Client: Which surface of the target does this minibinder cover?

Consultant: A largely helical face of an antitoxin SocA-like Panacea domain-containing protein from Lachnospiraceae, where hydrophobic side chains lie among charged ones. Every structure and outcome here is a model's prediction, with nothing measured in a lab.

Client: Here is the target: MIYSALNIAKYVVTFCFKRGNPISNLQLQKILYYIQGYSLALRDEEAFDEEIVAWQYGPVIKAVYDFFSIYAAMPIENSFRIEIEDQEFEKMIRVIALDKMNIPVWKLVEQTHNEAPWKYTTELFGMGSVIPKEYIRRYFKEKCI

And the 63-residue starting binder: RKIFKLTEKEREKLAKGEKEFDVAILIRVIMFGGEGNEDTYEVYEIIAERYPEFKDFLKEFIE

Computed backbone of the complex, before any changes:
Amino acid sequence: MIYSALNIAKYVVTFCFKRGNPISNLQLQKILYYIQGYSLALRDEEAFDEEIVAWQYGPVIKAVYDFFSIYAAMPIENSFRIEIEDQEFEKMIRVIALDKMNIPVWKLVEQTHNEAPWKYTTELFGMGSVIPKEYIRRYFKEKCI
Amino acid sequence: RKIFKLTEKEREKLAKGEKEFDVAILIRVIMFGGEGNEDTYEVYEIIAERYPEFKDFLKEFIE
């Protein structure tokens, strides 16, 4: 089961906002990155088809970043009507959001720079390059399994 | 569908209380734990005790 990264992003933004803890665009990108990573590691299936690129401040899904760029660095105080029918996947998204929603952006950036998928991509292929899905799968399998 | 079961290595890691592993094992319980058993409820209880941010979420699984 593969979803639109933007629809997952809208779900995450809504979940965080309704809990009184709206997140910024960069926090959102990290959460999406982890959603993809856990999906690859545990479901052997990508959560979304969109590529994740290695930007200066971490992994980014460009279309999602651009959609929320109107908020700049501010918390995204908005909600959307998004339903995720796969209950187990929807619960996984909520766990990941709960784990990450209170982490300050500067700490997320620091953590991302020390994670192998971003680090290897930038070292081998340069800043702005697509992070290979195999790097993501391997990292999350090693850290979580 | 496999019945979820904690290995001894996983129990040792869970005893250490590292959040990254605890979150990963919670996700595995959610994905593969089905209707639940002794091992899945043990994980839920440990996570709810350690991490207040998951407490309300986990009530959905216990109740």

How do they meet?

Consultant: Binder helix 2 sets Ile27 against the target's Tyr38, Leu42, Met92, Val95 and Ile96. Helix 4 lays Phe54 and Phe57 over target Val95 and Leu98. Each round edits the incumbent, the best binder so far.

Client: What happens with R28G, F57S and F61H?

Consultant: The design ranks far worse. In helix 2, Gly28 only grazes target Leu42, where arginine rested. In helix 4, Ser57 gives up phenylalanine's cover of target Lys91, Arg94, Val95 and Leu98, while His61 keeps the contact with Lys91. Lost packing is the likely cause, though no single edit can be blamed.

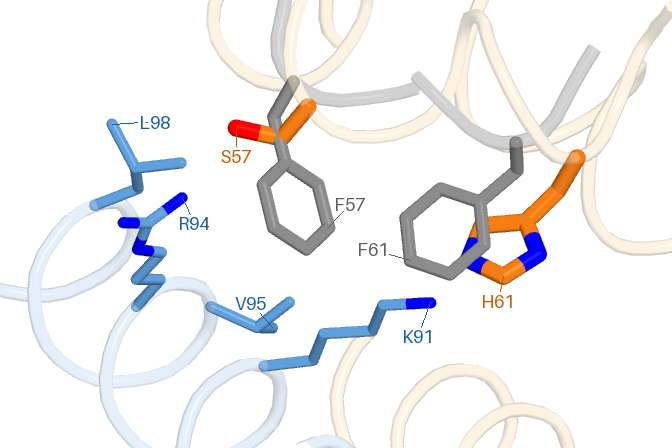
F57S and F61H near target Lys91, Arg94, Val95 and Leu98, with old side chains gray, new ones orange and target residues blue. Throughout, dashed lines are the polar contacts of just the one model drawn; only those that persist from model to model count as bonds in the text.

Client: And R28W, E53L and F61Q?

Consultant: That is a poorer predicted binder. Trp28 still leans on target Leu42, and Leu53 in helix 4 settles against target Leu98, but Gln61 lets go of target Lys91. The salt bridge from binder Glu20 to target Lys143 also disappears, so the losses may outweigh the added packing.

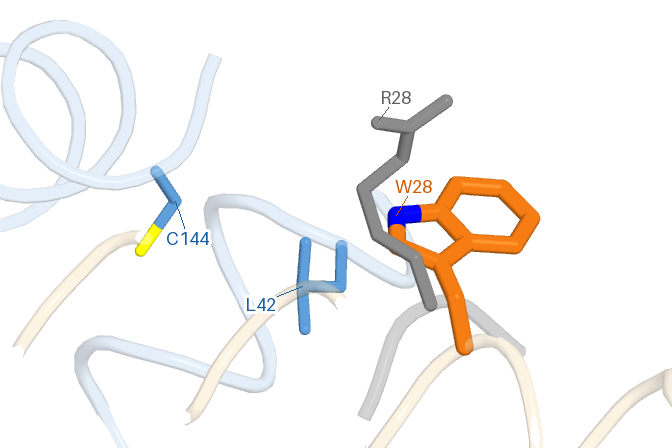
R28W beside target Leu42 and Cys144.

Client: How about E20V, A24G and F57Y?

Consultant: Predicted binding is much weaker. Valine cannot keep glutamate's salt bridge to target Lys143, Gly24 only brushes target Cys144 where alanine packed, and Tyr57 keeps target Val95 and Leu98 but loses Lys91 and Arg94. Glycine may also loosen helix 2.

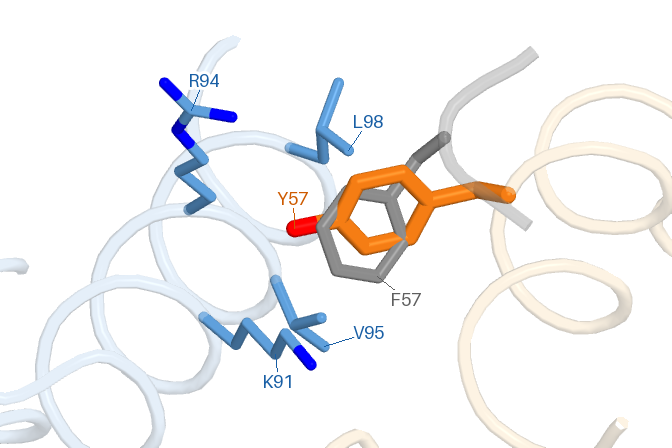
F57Y with target Lys91, Arg94, Val95 and Leu98.

Client: What do E20L, I27L and F61A do?

Consultant: They make a much poorer predicted binder. Leu27 touches the same target residues as isoleucine, but Leu20 loses target Lys143 and Ala61 loses target Lys91. Those losses look the likelier cause, although the edits are not separated.

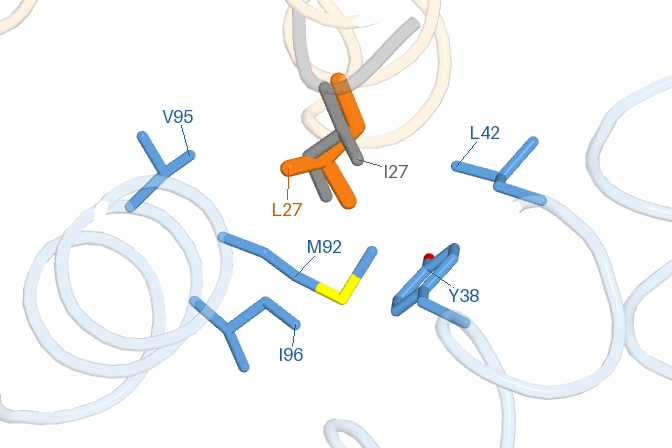
I27L among target Tyr38, Leu42, Met92, Val95 and Ile96.

Client: And V23W alone?

Consultant: By the model, it is far less likely to bind. Binder Val23 sits against target Asp99, and with tryptophan there the binder cannot be placed reliably. The large ring probably lacks room.

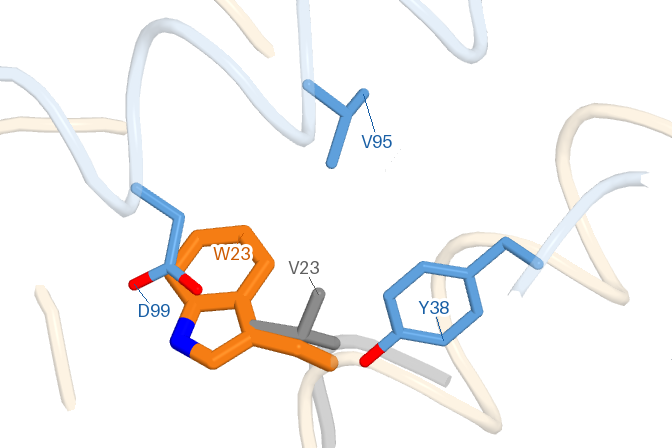
V23W near target Tyr38, Val95 and Asp99.

Client: What about A24E, next door?

Consultant: It ranks far worse. Glu24 keeps alanine's contact with target Cys144 and adds Tyr38, but binder Lys19 and Glu20 lose their salt bridges to target Asp99 and Lys143. A longer, charged side chain here seems to disturb its neighbours.

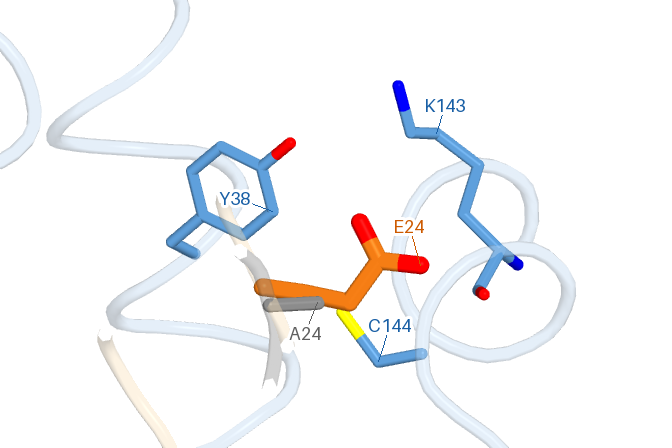
A24E with target Tyr38, Lys143 and Cys144.

Client: How does the round with L26F, E53P and F61M go?

Consultant: Predicted binding is weaker. Phe26 and Met61 preserve the contacts with target Val95 and Lys91, and Pro53 skims target Leu98 much as glutamate did. Binder Phe57 loses Lys91, and proline may strain helix 4, but the contacts explain little.

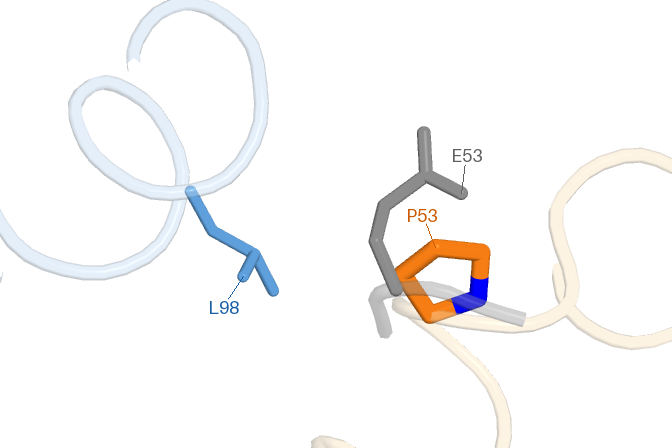
E53P beside target Leu98.

Client: And E20D?

Consultant: It is predicted to be harmless, with no real gain, so the incumbent stays. Aspartate keeps the packing and salt bridge with target Lys143, though it lies near the like charge of target Asp99. Either acid appears to serve.

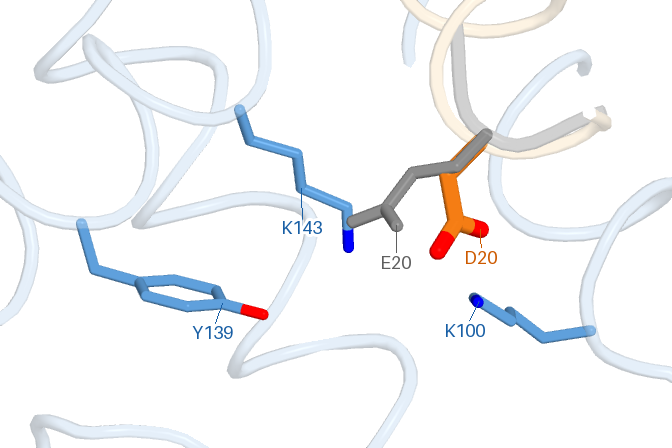
E20D near target Lys100, Tyr139 and Lys143.

Client: What comes of V23N, I27W and R28F?

Consultant: The variant is far less likely to bind, by the model. The original residues meet target Asp99, the patch around Met92, and Leu42, but no dependable arrangement emerges for their replacements. Crowding by Trp27 is one possibility.

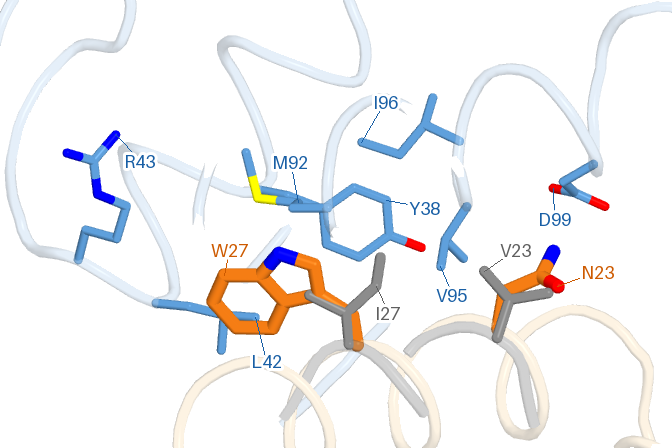
I27W and V23N overlaid on the earlier design's pose, near target Tyr38, Leu42, Met92, Val95 and Asp99.

Client: What does E53L do by itself?

Consultant: It ranks worse. Glutamate only skirts target Arg19 and Leu98, whereas leucine presses against Leu98, yet binder Val23 loses target Asp99. An added hydrophobic contact may come at a cost elsewhere.

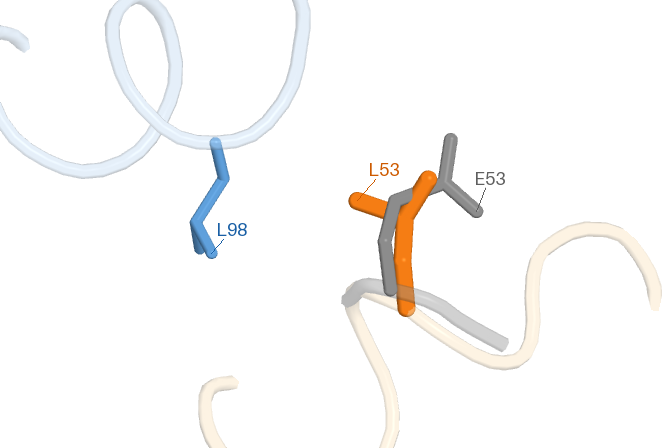
E53L beside target Leu98.

Client: And R1E, V23Y and I27V?

Consultant: Predicted binding is much weaker. Binder Arg1, in a loop, has no lasting target contact to lose, while Val23 and Ile27 lie in the interface. The new complex is too uncertain to read, but Tyr23 may be too bulky, as tryptophan seems to be.

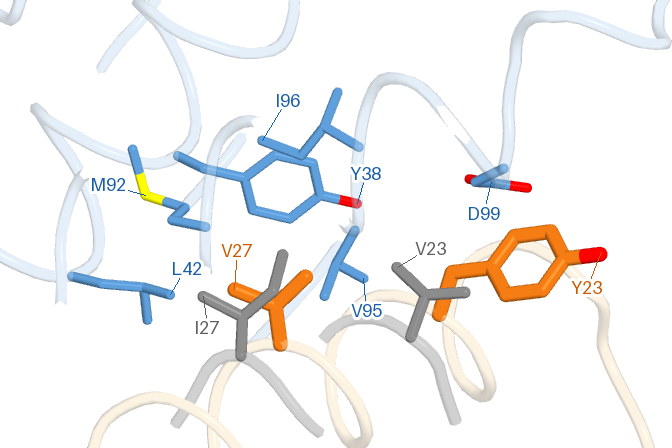
I27V and V23Y among target Tyr38, Leu42, Met92, Val95, Ile96 and Asp99.

Client: What about reversing a charge with E53R?

Consultant: That is predicted to be harmful. Unlike the loosely engaged glutamate, Arg53 forms a salt bridge with target Asp99 and hydrogen bonds to the backbone of Leu98 and Asp99. However, binder Glu20 loses target Lys143 and binder Phe54 loses target Val95, suggesting that the new bonds shift the binder.

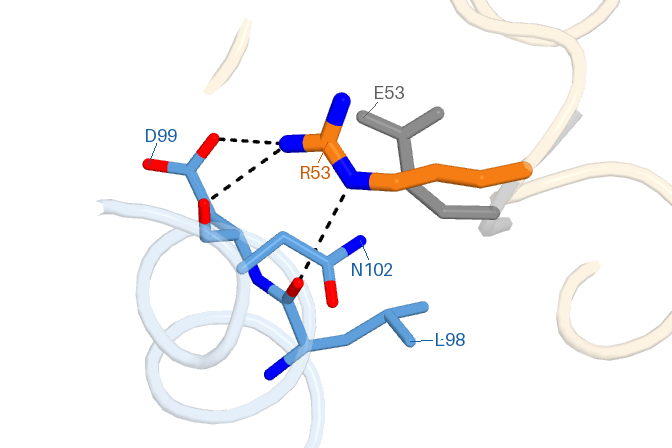
E53R with target Leu98, Asp99 and Asn102.

Client: And F32H, in helix 2?

Consultant: It ranks better and becomes the incumbent. Phenylalanine rested on target Leu42, while histidine has no consistent partner. Binder Arg28 gains a hydrogen bond to the backbone of target Cys144, and binder Met31 picks up Leu42 as Ile27 leaves it. The smaller, more polar ring may let the helix settle differently.

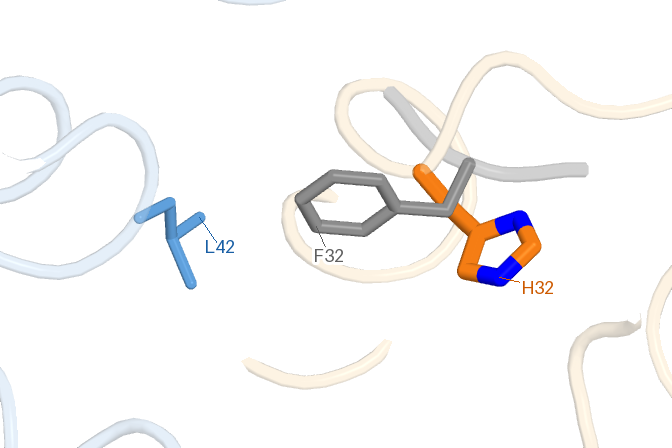
F32H beside target Leu42.

Client: With His32 carried forward, what do E10D, I27L and F57L do?

Consultant: They give a better predicted binder, and all are kept. Asp10 in helix 1 drops a faint contact with target Cys144. Leu27 retains target Tyr38, Met92, Val95 and Ile96, and Leu57 retains target Arg94, Val95 and Leu98 but loses Lys91. Binder Ile30 now reaches Val95, and His32 hydrogen bonds to the backbone of target Leu42. The fit may be closer overall, but no edit earns the credit alone.

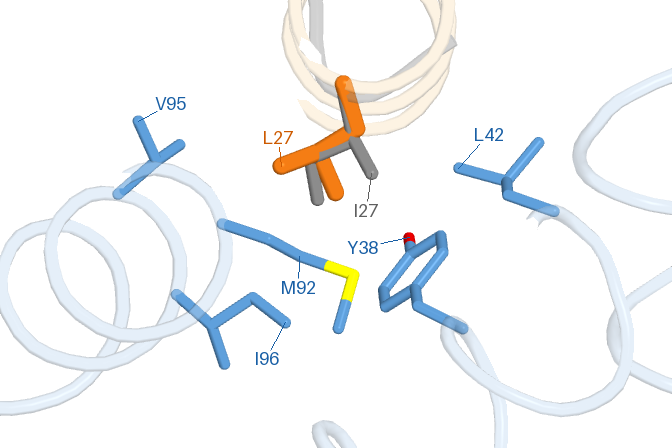
I27L with target Tyr38, Leu42, Met92, Val95 and Ile96.

Client: How do L26F, E53D and E60L fare on that incumbent?

Consultant: The design ranks worse. Phe26 stays on target Val95 and Asp53 gains a backbone hydrogen bond with target Arg19, but Leu60 in helix 4 forfeits the salt bridge to target Arg94. That may contribute, as may the packing lost by binder Arg28 and Ile30.

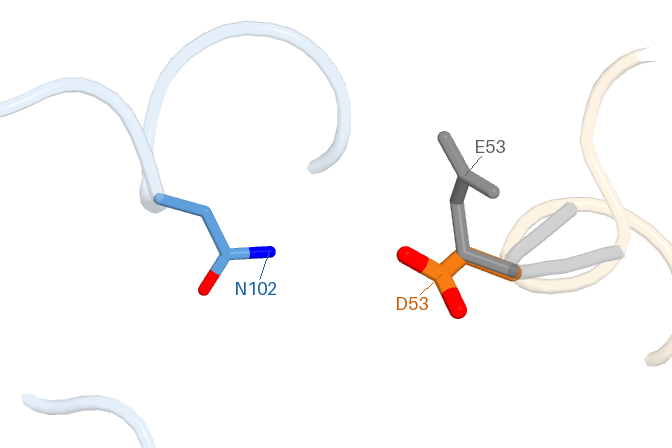
E53D near target Asn102.

Client: And M31F?

Consultant: Predicted binding is about the same, so methionine stays. The ring keeps target Leu42, Arg43, Glu88 and Met92 and adds Phe89, while binder Arg28 and Ile30 lose target Leu42 and Val95. Gains and losses plausibly cancel.

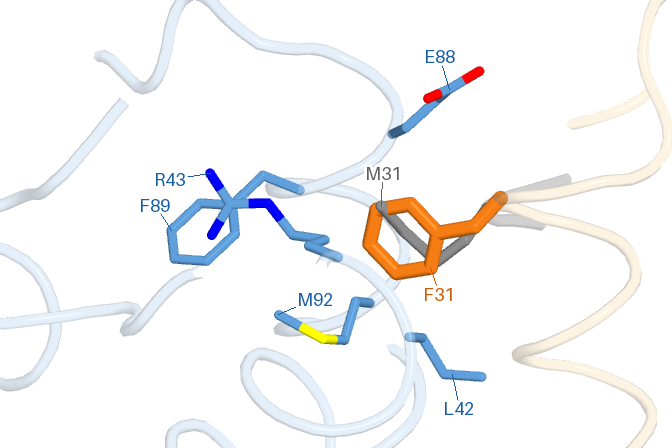
M31F among target Leu42, Arg43, Glu88, Phe89 and Met92.

Client: What about E20G, L26R and L57Y?

Consultant: That is a far poorer predicted binder. With no trustworthy placement, only the old contacts offer clues: glycine removes the acid paired with target Lys143, arginine brings charge to hydrophobic target Val95, and tyrosine adds bulk by target Leu98.

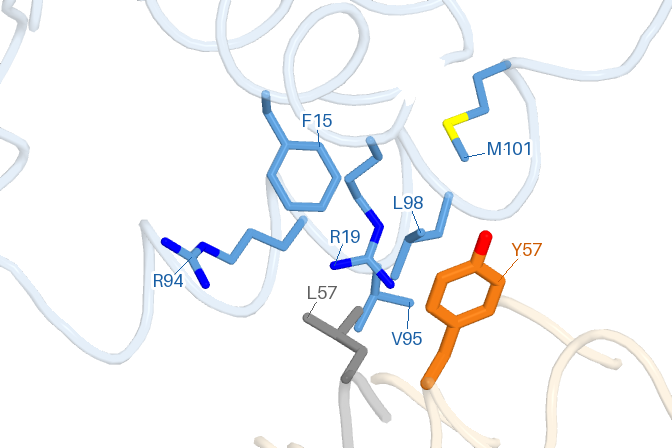
L57Y near target Phe15, Arg19, Arg94, Val95, Leu98 and Met101.

Client: Which design is best overall?

Consultant: The one carrying E10D, I27L, F32H and F57L. It ranks far better than the start, and its interface is predicted with confidence. Its sequence is: RKIFKLTEKDREKLAKGEKEFDVAILLRVIMHGGEGNEDTYEVYEIIAERYPEFKDLLKEFIE

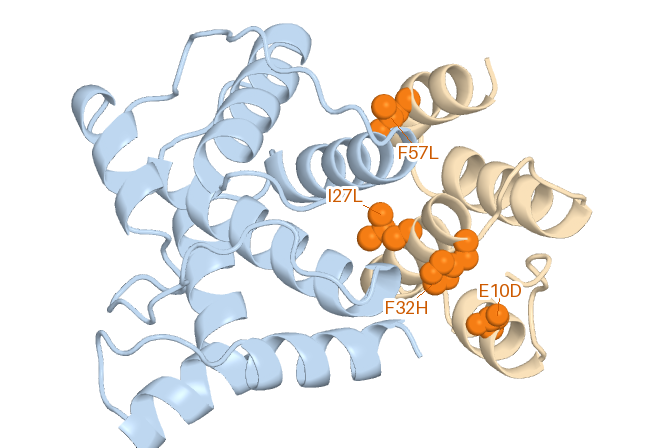
The whole final complex, with the target pale blue, the binder pale orange and side chains that differ from the start as orange spheres.

Client: So what does this target want from a binder?

Consultant: The predictions favor a hydrophobic centre with charged partners around it. Binder Leu27 covers target Tyr38, Met92, Val95 and Ile96, with binder Leu26, Ile30, Phe54, Leu57 and Phe61 also gathered around Val95. Position 31 accepts methionine or phenylalanine, and histidine is preferred to phenylalanine at 32, beside target Leu42.

They also favor keeping the salt bridges: either acid at binder position 20 for target Lys143, binder Lys19 for target Asp99, and binder Glu60 for target Arg94, though none is tested by removing it alone.

Binder positions 23 and 24 do best left small, as valine and alanine, and glutamate at 53 outranks leucine and arginine despite touching less. The predictions argue against large rings at 23, glutamate at 24, and new contacts that displace existing ones.